# Substitutions in a minibinder against the DNA ligase D 3'-phosphoesterase domain

The target is a DNA ligase D 3'-phosphoesterase domain-containing protein from Micromonospora.

Target sequence: MPLAFVLHHHRKPRPHFDLRLEEDGVLRSWAVPRGLPDNPSDNRLAIAVADHHLDHLTYEDADKSIADIGTWEEHDRTERRMLFTLHGRAGRRRYALIRTGEGWLLHLTKEQPSDKRR

Starting binder sequence: MDDIDVLLKLLDSPDKKTFIKRDKDGKRHTIEITIKEIEGKDYKLIEVAIINEEQNTVEAAGLYLYVRDDEADEGWRLVISASIDEPVPLN

All structures and effects on binding described here are computed predictions, not laboratory measurements.

1. The first variant changes binder Asp3 to Tyr and Gly62 to Ala. Computationally, it binds better than the starting design. Position 3, in the first helix, makes no lasting contact with the target as either residue. Position 62, in the fourth strand, grazes target Leu45 both before and after. Alanine restricts the backbone more than glycine does and may steady the strand, but the contacts do not explain the gain, and neither substitution can be credited alone. Both are carried forward, and this variant becomes the current lead.

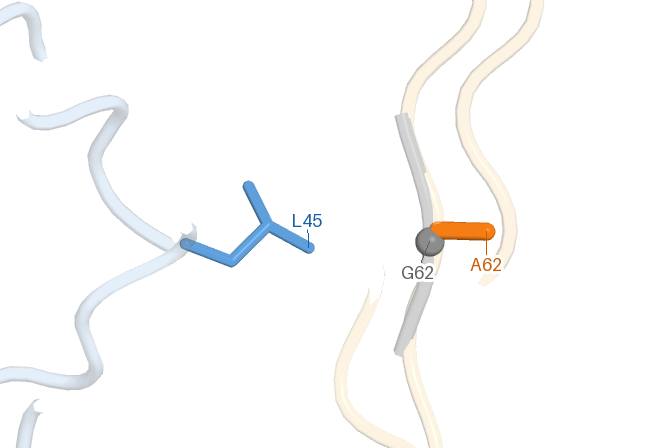
Binder Gly62 to Ala beside target Leu45, with the old residue in gray, the new one in orange and the target residue in blue. Only one of the repeated predictions is pictured each time, with dashes for its possible hydrogen bonds; the text follows the consensus of the predictions, so the two can differ.

2. After binder Ile31 to Glu, the design is predicted to hold the target more tightly than the current lead does. This second-strand position has no persistent contact with the target before or after the change. Trading a hydrophobic side chain for an acidic one may act through the binder's fold or overall charge, but no direct interaction accounts for the result. Glu31 is kept.

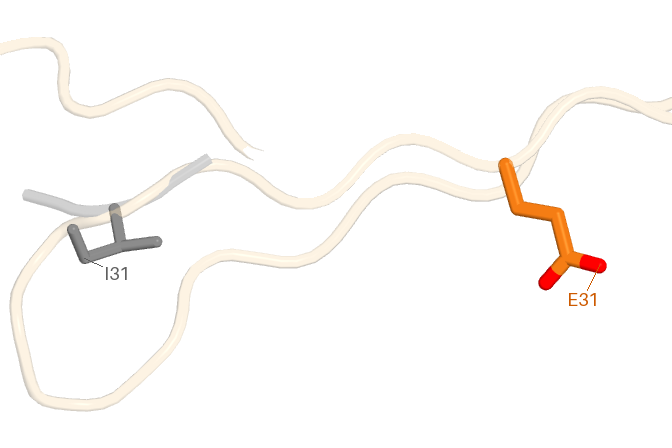
Binder Ile31 to Glu, with the old binder laid onto the new pose and no target residue near enough to draw.

3. As far as predicted binding goes, changing binder Ala82 to Ile and Ser83 to Asp is highly detrimental. Ala82, in the fifth strand, nestles against target Asn43, Arg44 and Leu45, while Ser83 only brushes target Arg34 and Leu45. The variant cannot be placed on the target with confidence. A branched isoleucine may be too bulky for the space that alanine fills, although the new charge at position 83 could also contribute. The current lead stands.

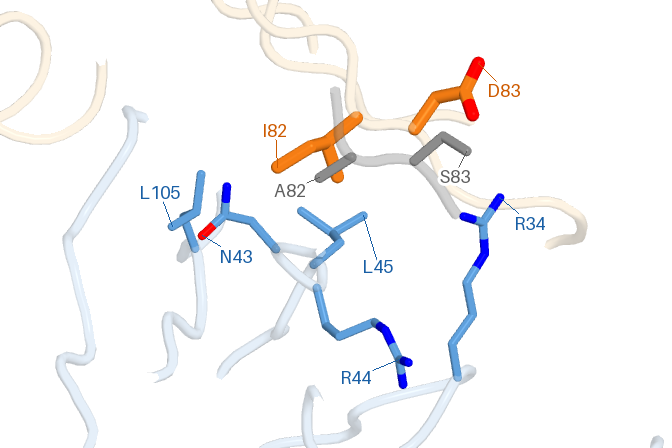
Binder Ala82 to Ile and Ser83 to Asp, with target Arg34, Asn43, Arg44, Leu45 and Leu105.

4. The Met1 to Ile form of the binder is predicted to grip the target far less tightly. Met1, at the start of the chain, has no stable partner on the target, and isoleucine there makes only glancing contact with target Lys110. So small a difference at the interface does not explain so large a loss. Met1 stays.

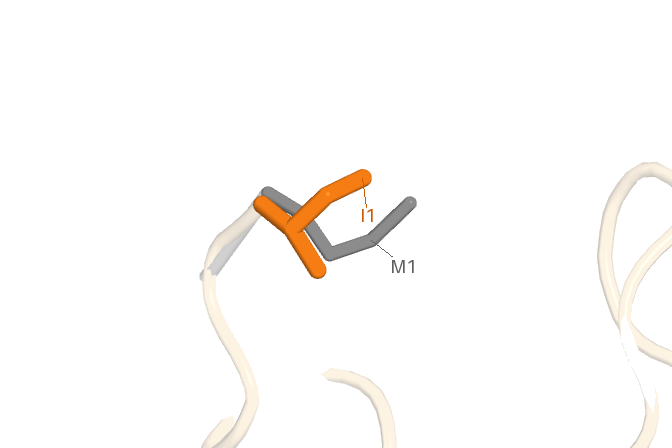
Binder Met1 to Ile, with no target residue close enough to be shown.

5. With binder Leu7 to Gln and Ile80 to Lys, predicted binding suffers badly. Leu7 in the first helix and Ile80 in the fifth strand both lightly touch target Leu105, and Ile80 also skims target Asn43. The variant has no reliable bound arrangement. Putting a polar and a charged side chain beside a target leucine may spoil a hydrophobic patch, or may loosen the binder's own packing between helix and sheet. Neither substitution is kept.

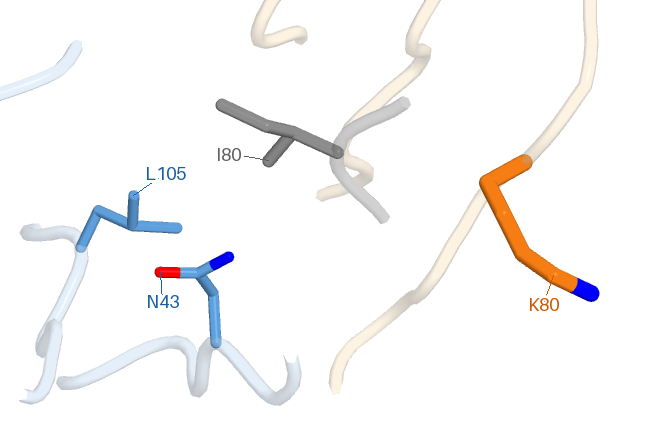
Binder Ile80 to Lys near target Asn43 and Leu105, with the variant laid onto the earlier design's pose.

6. Benchmarked against the current lead, the variant with binder Leu63 to Met and Ala82 to Glu ranks far lower for predicted binding. In the fourth strand, Leu63 rests on target Thr100, whereas methionine lies against target Leu105. Glu82 forms a salt bridge with target Arg34 and meets target Asn43 and Leu105, but it gives up alanine's packing against target Arg44 and Leu45 and comes close to the like charge of target Asp42. Binder Ile4 also loses its contact with target Ile98. Repulsion and disturbed packing plausibly outweigh the new salt bridge, and the variant is dropped.

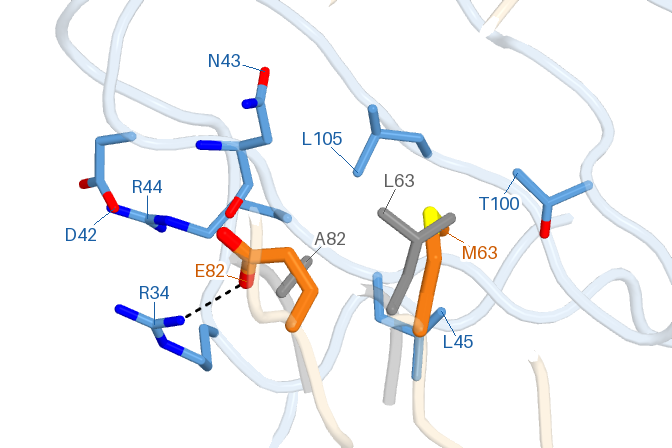
Binder Leu63 to Met and Ala82 to Glu, with target Arg34, Asp42, Asn43, Arg44, Leu45, Thr100 and Leu105.

7. Computationally, the binder carrying Ala61 to Val and Leu63 to Met binds less well than the current lead. Valine turns a marginal contact between the fourth strand and target Leu45 into real packing. Met63 again leaves target Thr100, this time for target Leu45 and Leu105. Elsewhere, binder Ile84 picks up target Ala46, while binder Ile4 again parts from target Ile98. Both Met63 variants lose these same Thr100 and Ile98 contacts, which suggests that leucine's shape helps seat the binder, though methionine is never tested alone. The current lead is unchanged.

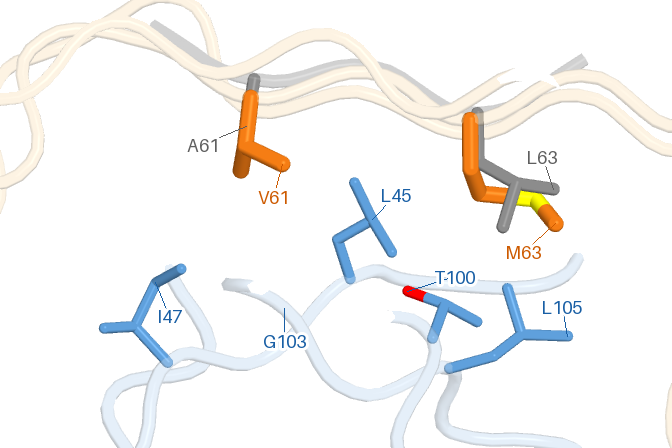
Binder Ala61 to Val and Leu63 to Met, with target Leu45, Ile47, Thr100, Gly103 and Leu105.

8. After Leu90 to Tyr and Asn91 to Phe, the binder is expected to hold the target about as tightly as the current lead does. In the binder's tail, Leu90 makes a backbone-to-backbone hydrogen bond with target Ala50, while Tyr90 instead leans on target Ile47. Phe91 covers target Val49 and Ala50, where asparagine hardly reaches Ala50. Added aromatic packing may roughly offset the lost hydrogen bond. The pair is not carried forward.

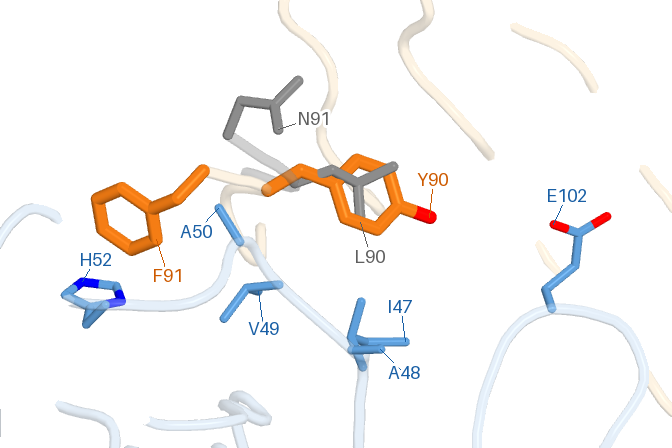
Binder Leu90 to Tyr and Asn91 to Phe, with target residues including Ile47, Val49 and Ala50.

9. For modelled binding, the combination of binder Ile51 to Lys and Ser83 to Leu is about neutral. Ile51, in the third strand, only grazes target Glu102, and lysine forms a salt bridge with it. Binder Lys36 also pairs with that glutamate and contacts target Gly101, and binder Thr34 settles against the glutamate too. However, the salt bridge between binder Glu86 and target Arg14 disappears, so gains and losses may cancel. Leu83 remains as peripheral to target Arg34 and Leu45 as serine is. Neither substitution is adopted.

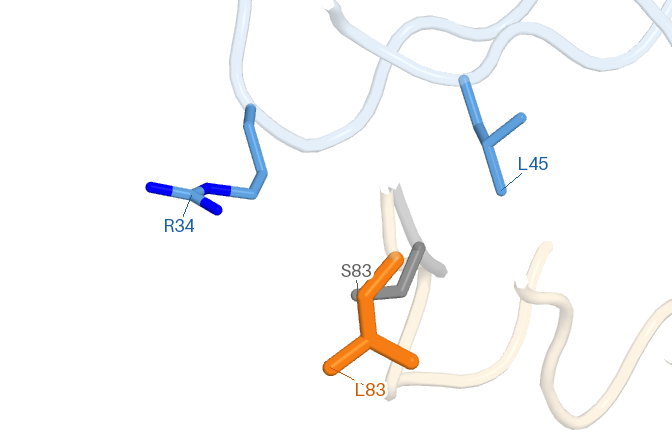
Binder Ser83 to Leu, with target Arg34 and Leu45.

10. The Leu8 to Phe form of the binder is predicted to grip the target about as tightly as the current lead. From the first helix, either side chain lies against target Arg80, Arg81 and Ile98. This patch, which offers an isoleucine and the aliphatic stems of arginines, appears to accept a larger hydrophobic group without rewarding it. Elsewhere, binder Glu86 loses its packing against target Arg14. Leu8 is retained.

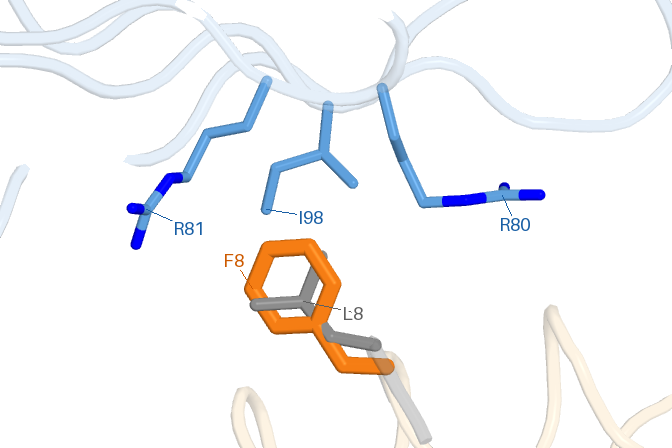
Binder Leu8 to Phe, with target Arg80, Arg81 and Ile98.

11. When binder Ala61 is changed to Tyr, predicted binding suffers severely. Alanine just reaches target Leu45 from the fourth strand, and with tyrosine no dependable complex emerges. Because this substitution comes alone, the loss belongs to position 61. The likely reason is a lack of room for a large ring, which is also compatible with the milder setback of the Val61 variant. Ala61 stays.

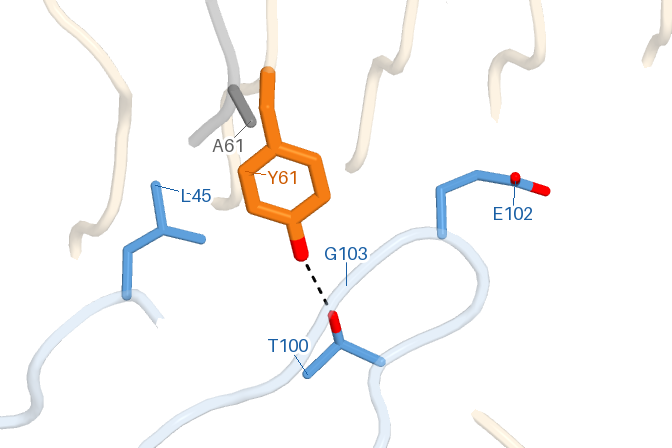
Binder Ala61 to Tyr, with target Leu45, Thr100, Glu102 and Gly103.

12. Set against the current lead, the variant with binder Ile35 to Glu and Ile84 to Val ranks higher for predicted binding. Position 35, in the second strand, has no sustained target contact in either form. In the fifth strand, Val84 sits against target Pro33, Leu45 and Ile47, just as isoleucine does. Valine keeps the branched, hydrophobic character that suits both a strand and this nonpolar patch, and it may fit more easily, while Glu35 may act indirectly. The unchanged contacts cannot tell these possibilities apart. Both substitutions enter the current lead.

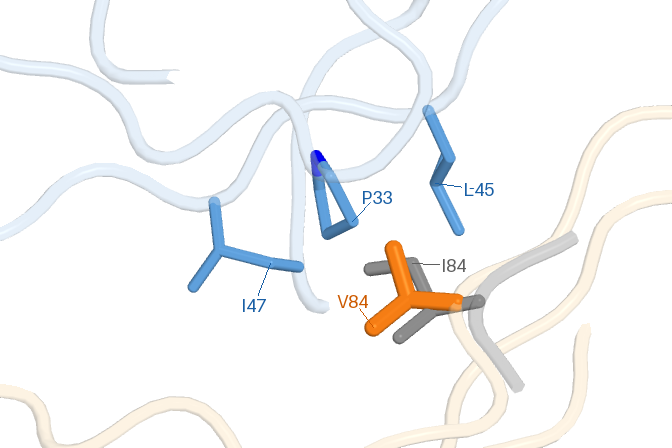
Binder Ile84 to Val, with target Pro33, Leu45 and Ile47.

13. Computationally, the binder carrying Ile4 to Lys and Ala49 to Gln binds much worse than the current lead. Ile4 holds the first helix against target Ile98 and His107, and Ala49, in the third strand, lies against target Glu102. The variant's position on the target is uncertain. Lysine would bring a charge into a largely nonpolar contact, and glutamine may crowd a place where alanine fits closely. Either could explain the loss, and both are discarded.

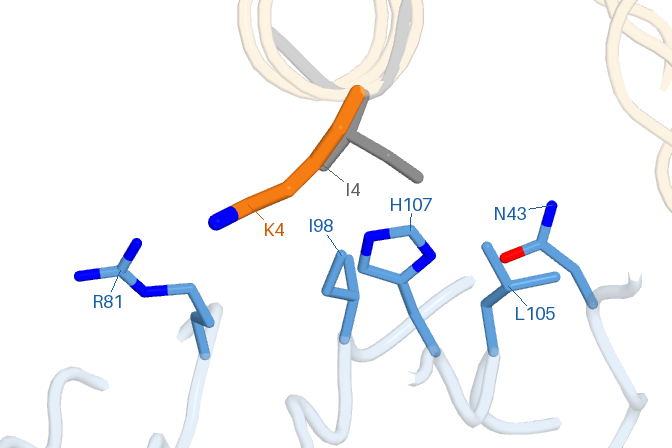
Binder Ile4 to Lys among target Asn43, Arg81, Ile98, Leu105 and His107, with the variant laid onto the earlier design's pose.

14. After Leu11 to Ser and Val84 to Ala, the binder is predicted to hold the target far more loosely. Leu11, in the first helix, hydrogen-bonds through its backbone to target Arg80 and fits against target Arg80 and Thr100. Val84 covers target Pro33, Leu45 and Ile47. No trustworthy binding mode remains. Shortening both side chains removes hydrophobic surface from separate parts of the interface, which is a plausible cause, although their shares are unknown. The current lead stands.

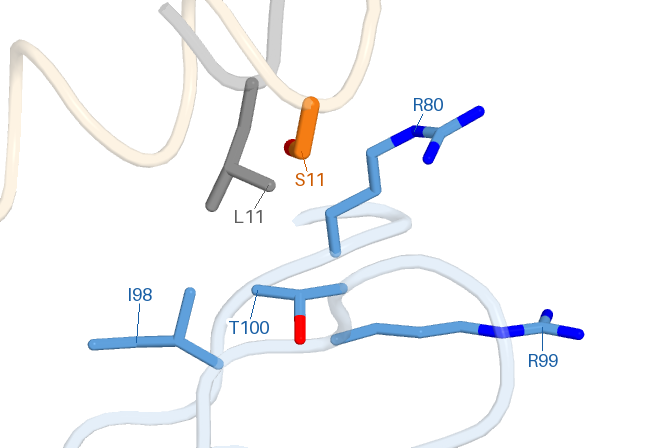
Binder Leu11 to Ser, with target Arg80, Ile98, Arg99 and Thr100.

15. In terms of computed binding, binder Leu11 to Met with Ser83 to Thr is strongly detrimental. In the current lead, Leu11 engages target Arg80 and Thr100, and Ser83 merely skims target Leu45. Although both substitutions are conservative, the variant finds no convincing placement. Position 83 accepts leucine in variant 9, so suspicion falls more on Met11, whose flexible, unbranched chain may not reproduce leucine's fit. An effect of Thr83 cannot be excluded, and neither is kept.

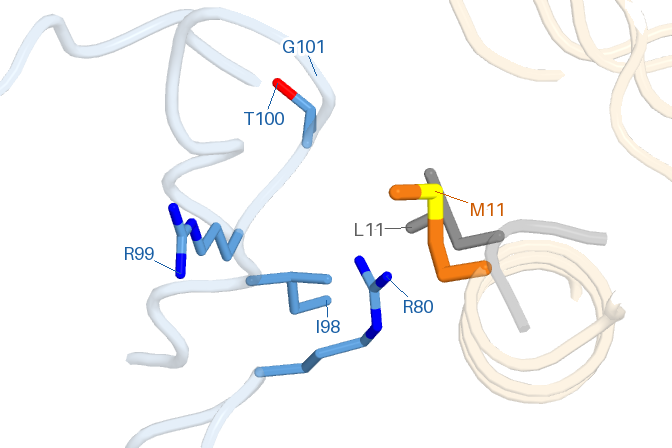
Binder Leu11 to Met, with target Arg80, Ile98, Arg99, Thr100 and Gly101.

16. The form of the binder with Ile4 to Leu and Leu11 to Gln is expected to grip the target much less tightly. Both substitutions alter the face of the first helix, where Ile4 meets target Ile98 and His107 and Leu11 meets target Arg80 and Thr100. The modelled complex is too uncertain to show new contacts. Glutamine puts a polar amide where leucine offers hydrocarbon, and the shifted branch at position 4 may add to the mismatch. The variant is set aside.

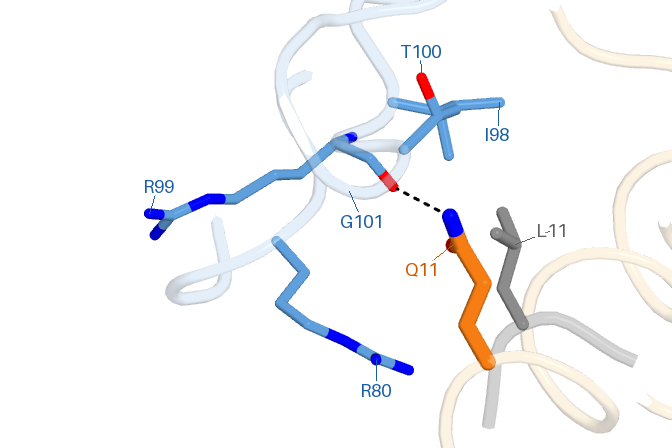
Binder Leu11 to Gln, with target Arg80, Ile98, Arg99, Thr100 and Gly101.

17. With binder Ile4 to Phe and Pro89 to Glu, predicted binding suffers greatly. Phe4 keeps the contact with target His107 but exchanges target Ile98 for Asn43 and Leu105. In the tail, position 89 brushes target Val49 as either residue, and elsewhere a salt bridge from binder Arg28 to target Glu102 is lost. As in variants 6 and 7, a poorer result accompanies the separation of position 4 from target Ile98, hinting that this contact matters. Removing proline may also slacken the tail. Both original residues remain.

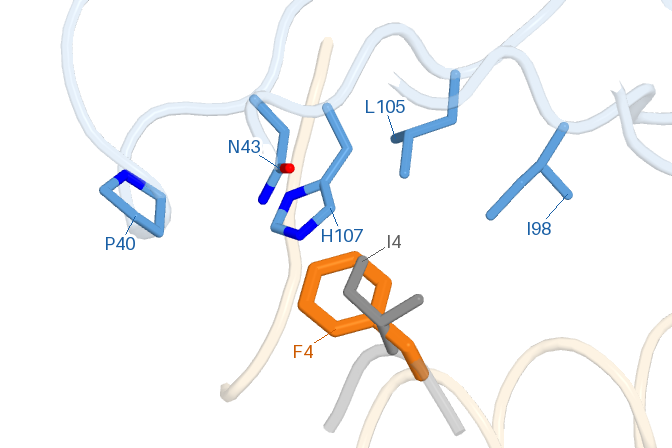
Binder Ile4 to Phe, with target Pro40, Asn43, Ile98, Leu105 and His107.

18. Compared with the current lead, the variant with binder Leu7 to Arg and Leu90 to Phe ranks far lower for predicted binding. Leu7 lightly contacts target Leu105, and the backbone of Leu90 pairs with that of target Ala50. The variant yields no well-defined complex. An aromatic residue at position 90 is tolerated in variant 8, so Arg7 is the likelier cause. Together with variant 5, this suggests that position 7 needs a hydrophobic side chain despite its slight contact with the target. Neither substitution is kept.

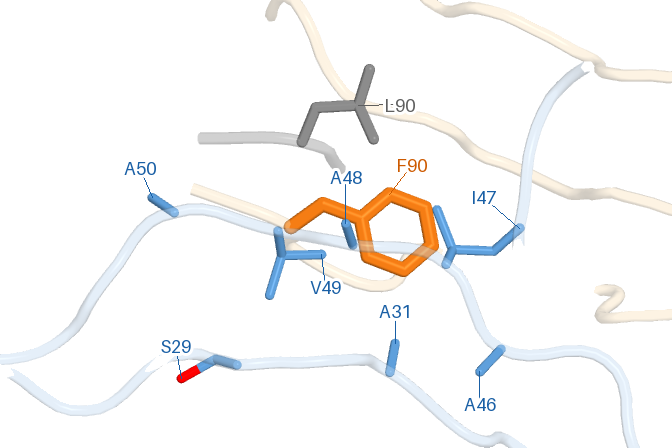
Binder Leu90 to Phe near target residues including Ala31, Ile47, Val49 and Ala50, with the variant laid onto the earlier design's pose.

19. Computationally, the binder carrying Leu11 to Tyr and Arg68 to Lys binds far less well than the current lead. Tyr11 still lies against target Arg80 and Thr100, but the backbone hydrogen bond to Arg80 is gone, as is the salt bridge from binder Asp12 to the same arginine. Position 68, in the fourth strand, makes no consistent target contact either way. The larger ring probably disturbs the polar interactions around target Arg80, although its effect is not isolated. The variant is not adopted.

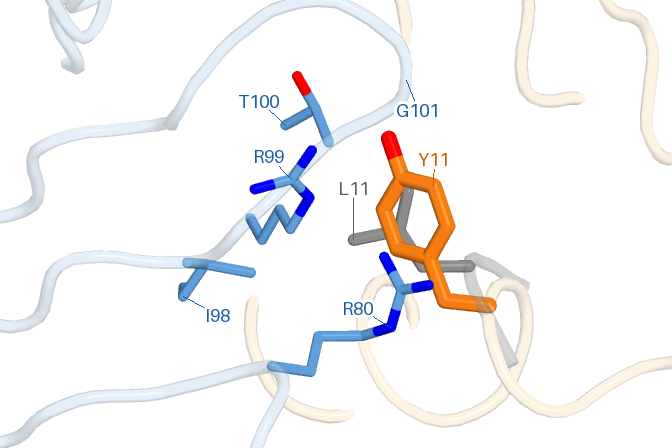
Binder Leu11 to Tyr, with target Arg80, Ile98, Arg99, Thr100 and Gly101.

The best design overall is variant 12, which carries Asp3 to Tyr, Ile31 to Glu, Ile35 to Glu, Gly62 to Ala and Ile84 to Val. It is predicted to bind far better than the starting design, and its interface is modelled with confidence.

Final binder sequence: MDYIDVLLKLLDSPDKKTFIKRDKDGKRHTEEITEKEIEGKDYKLIEVAIINEEQNTVEAAALYLYVRDDEADEGWRLVISASVDEPVPLN

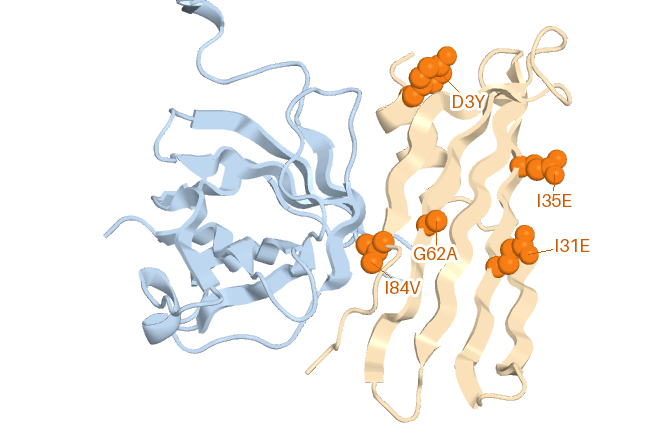
The whole final complex, with the target in pale blue, the binder in pale orange and the side chains that differ from the start as orange spheres.

The predictions favor a binder whose first helix presents closely fitting hydrophobic side chains: Ile4 against target Ile98 and His107, leucine or phenylalanine at position 8 against target Arg80 and Ile98, and Leu11 against target Arg80 and Thr100. Target Arg80 also takes a hydrogen bond with the backbone of binder Leu11 and a salt bridge with binder Asp12. Every variant that replaces binder Ile4, Leu7 or Leu11 fares far worse, though each carries a second substitution.

On the binder's sheet, the predictions favor alanine at positions 61 and 82 beside target Leu45, Leu63 on target Thr100, and a branched hydrophobic residue such as Val84 over target Pro33, Leu45 and Ile47. Binder Val58 and Val88 add further cover for target Ile47, and binder Ala49 and Ile51 lie against target Glu102. Polar contacts complete the interface, linking binder Arg28 to target Glu102, binder Glu47 to the backbone of target Gly101, binder Glu86 to target Arg14, and the backbones of binder Leu90 and target Ala50.

The predictions argue against bulk at binder positions 61 and 82, methionine at 63, and polar or charged replacements for the helix's hydrophobic residues. Extra aromatic packing in the tail and extra salt bridges to target Glu102 bring no net predicted gain in the variants tried. The favored variants preserve the existing packing and make either small changes at the interface or changes away from it, for reasons the contacts leave open.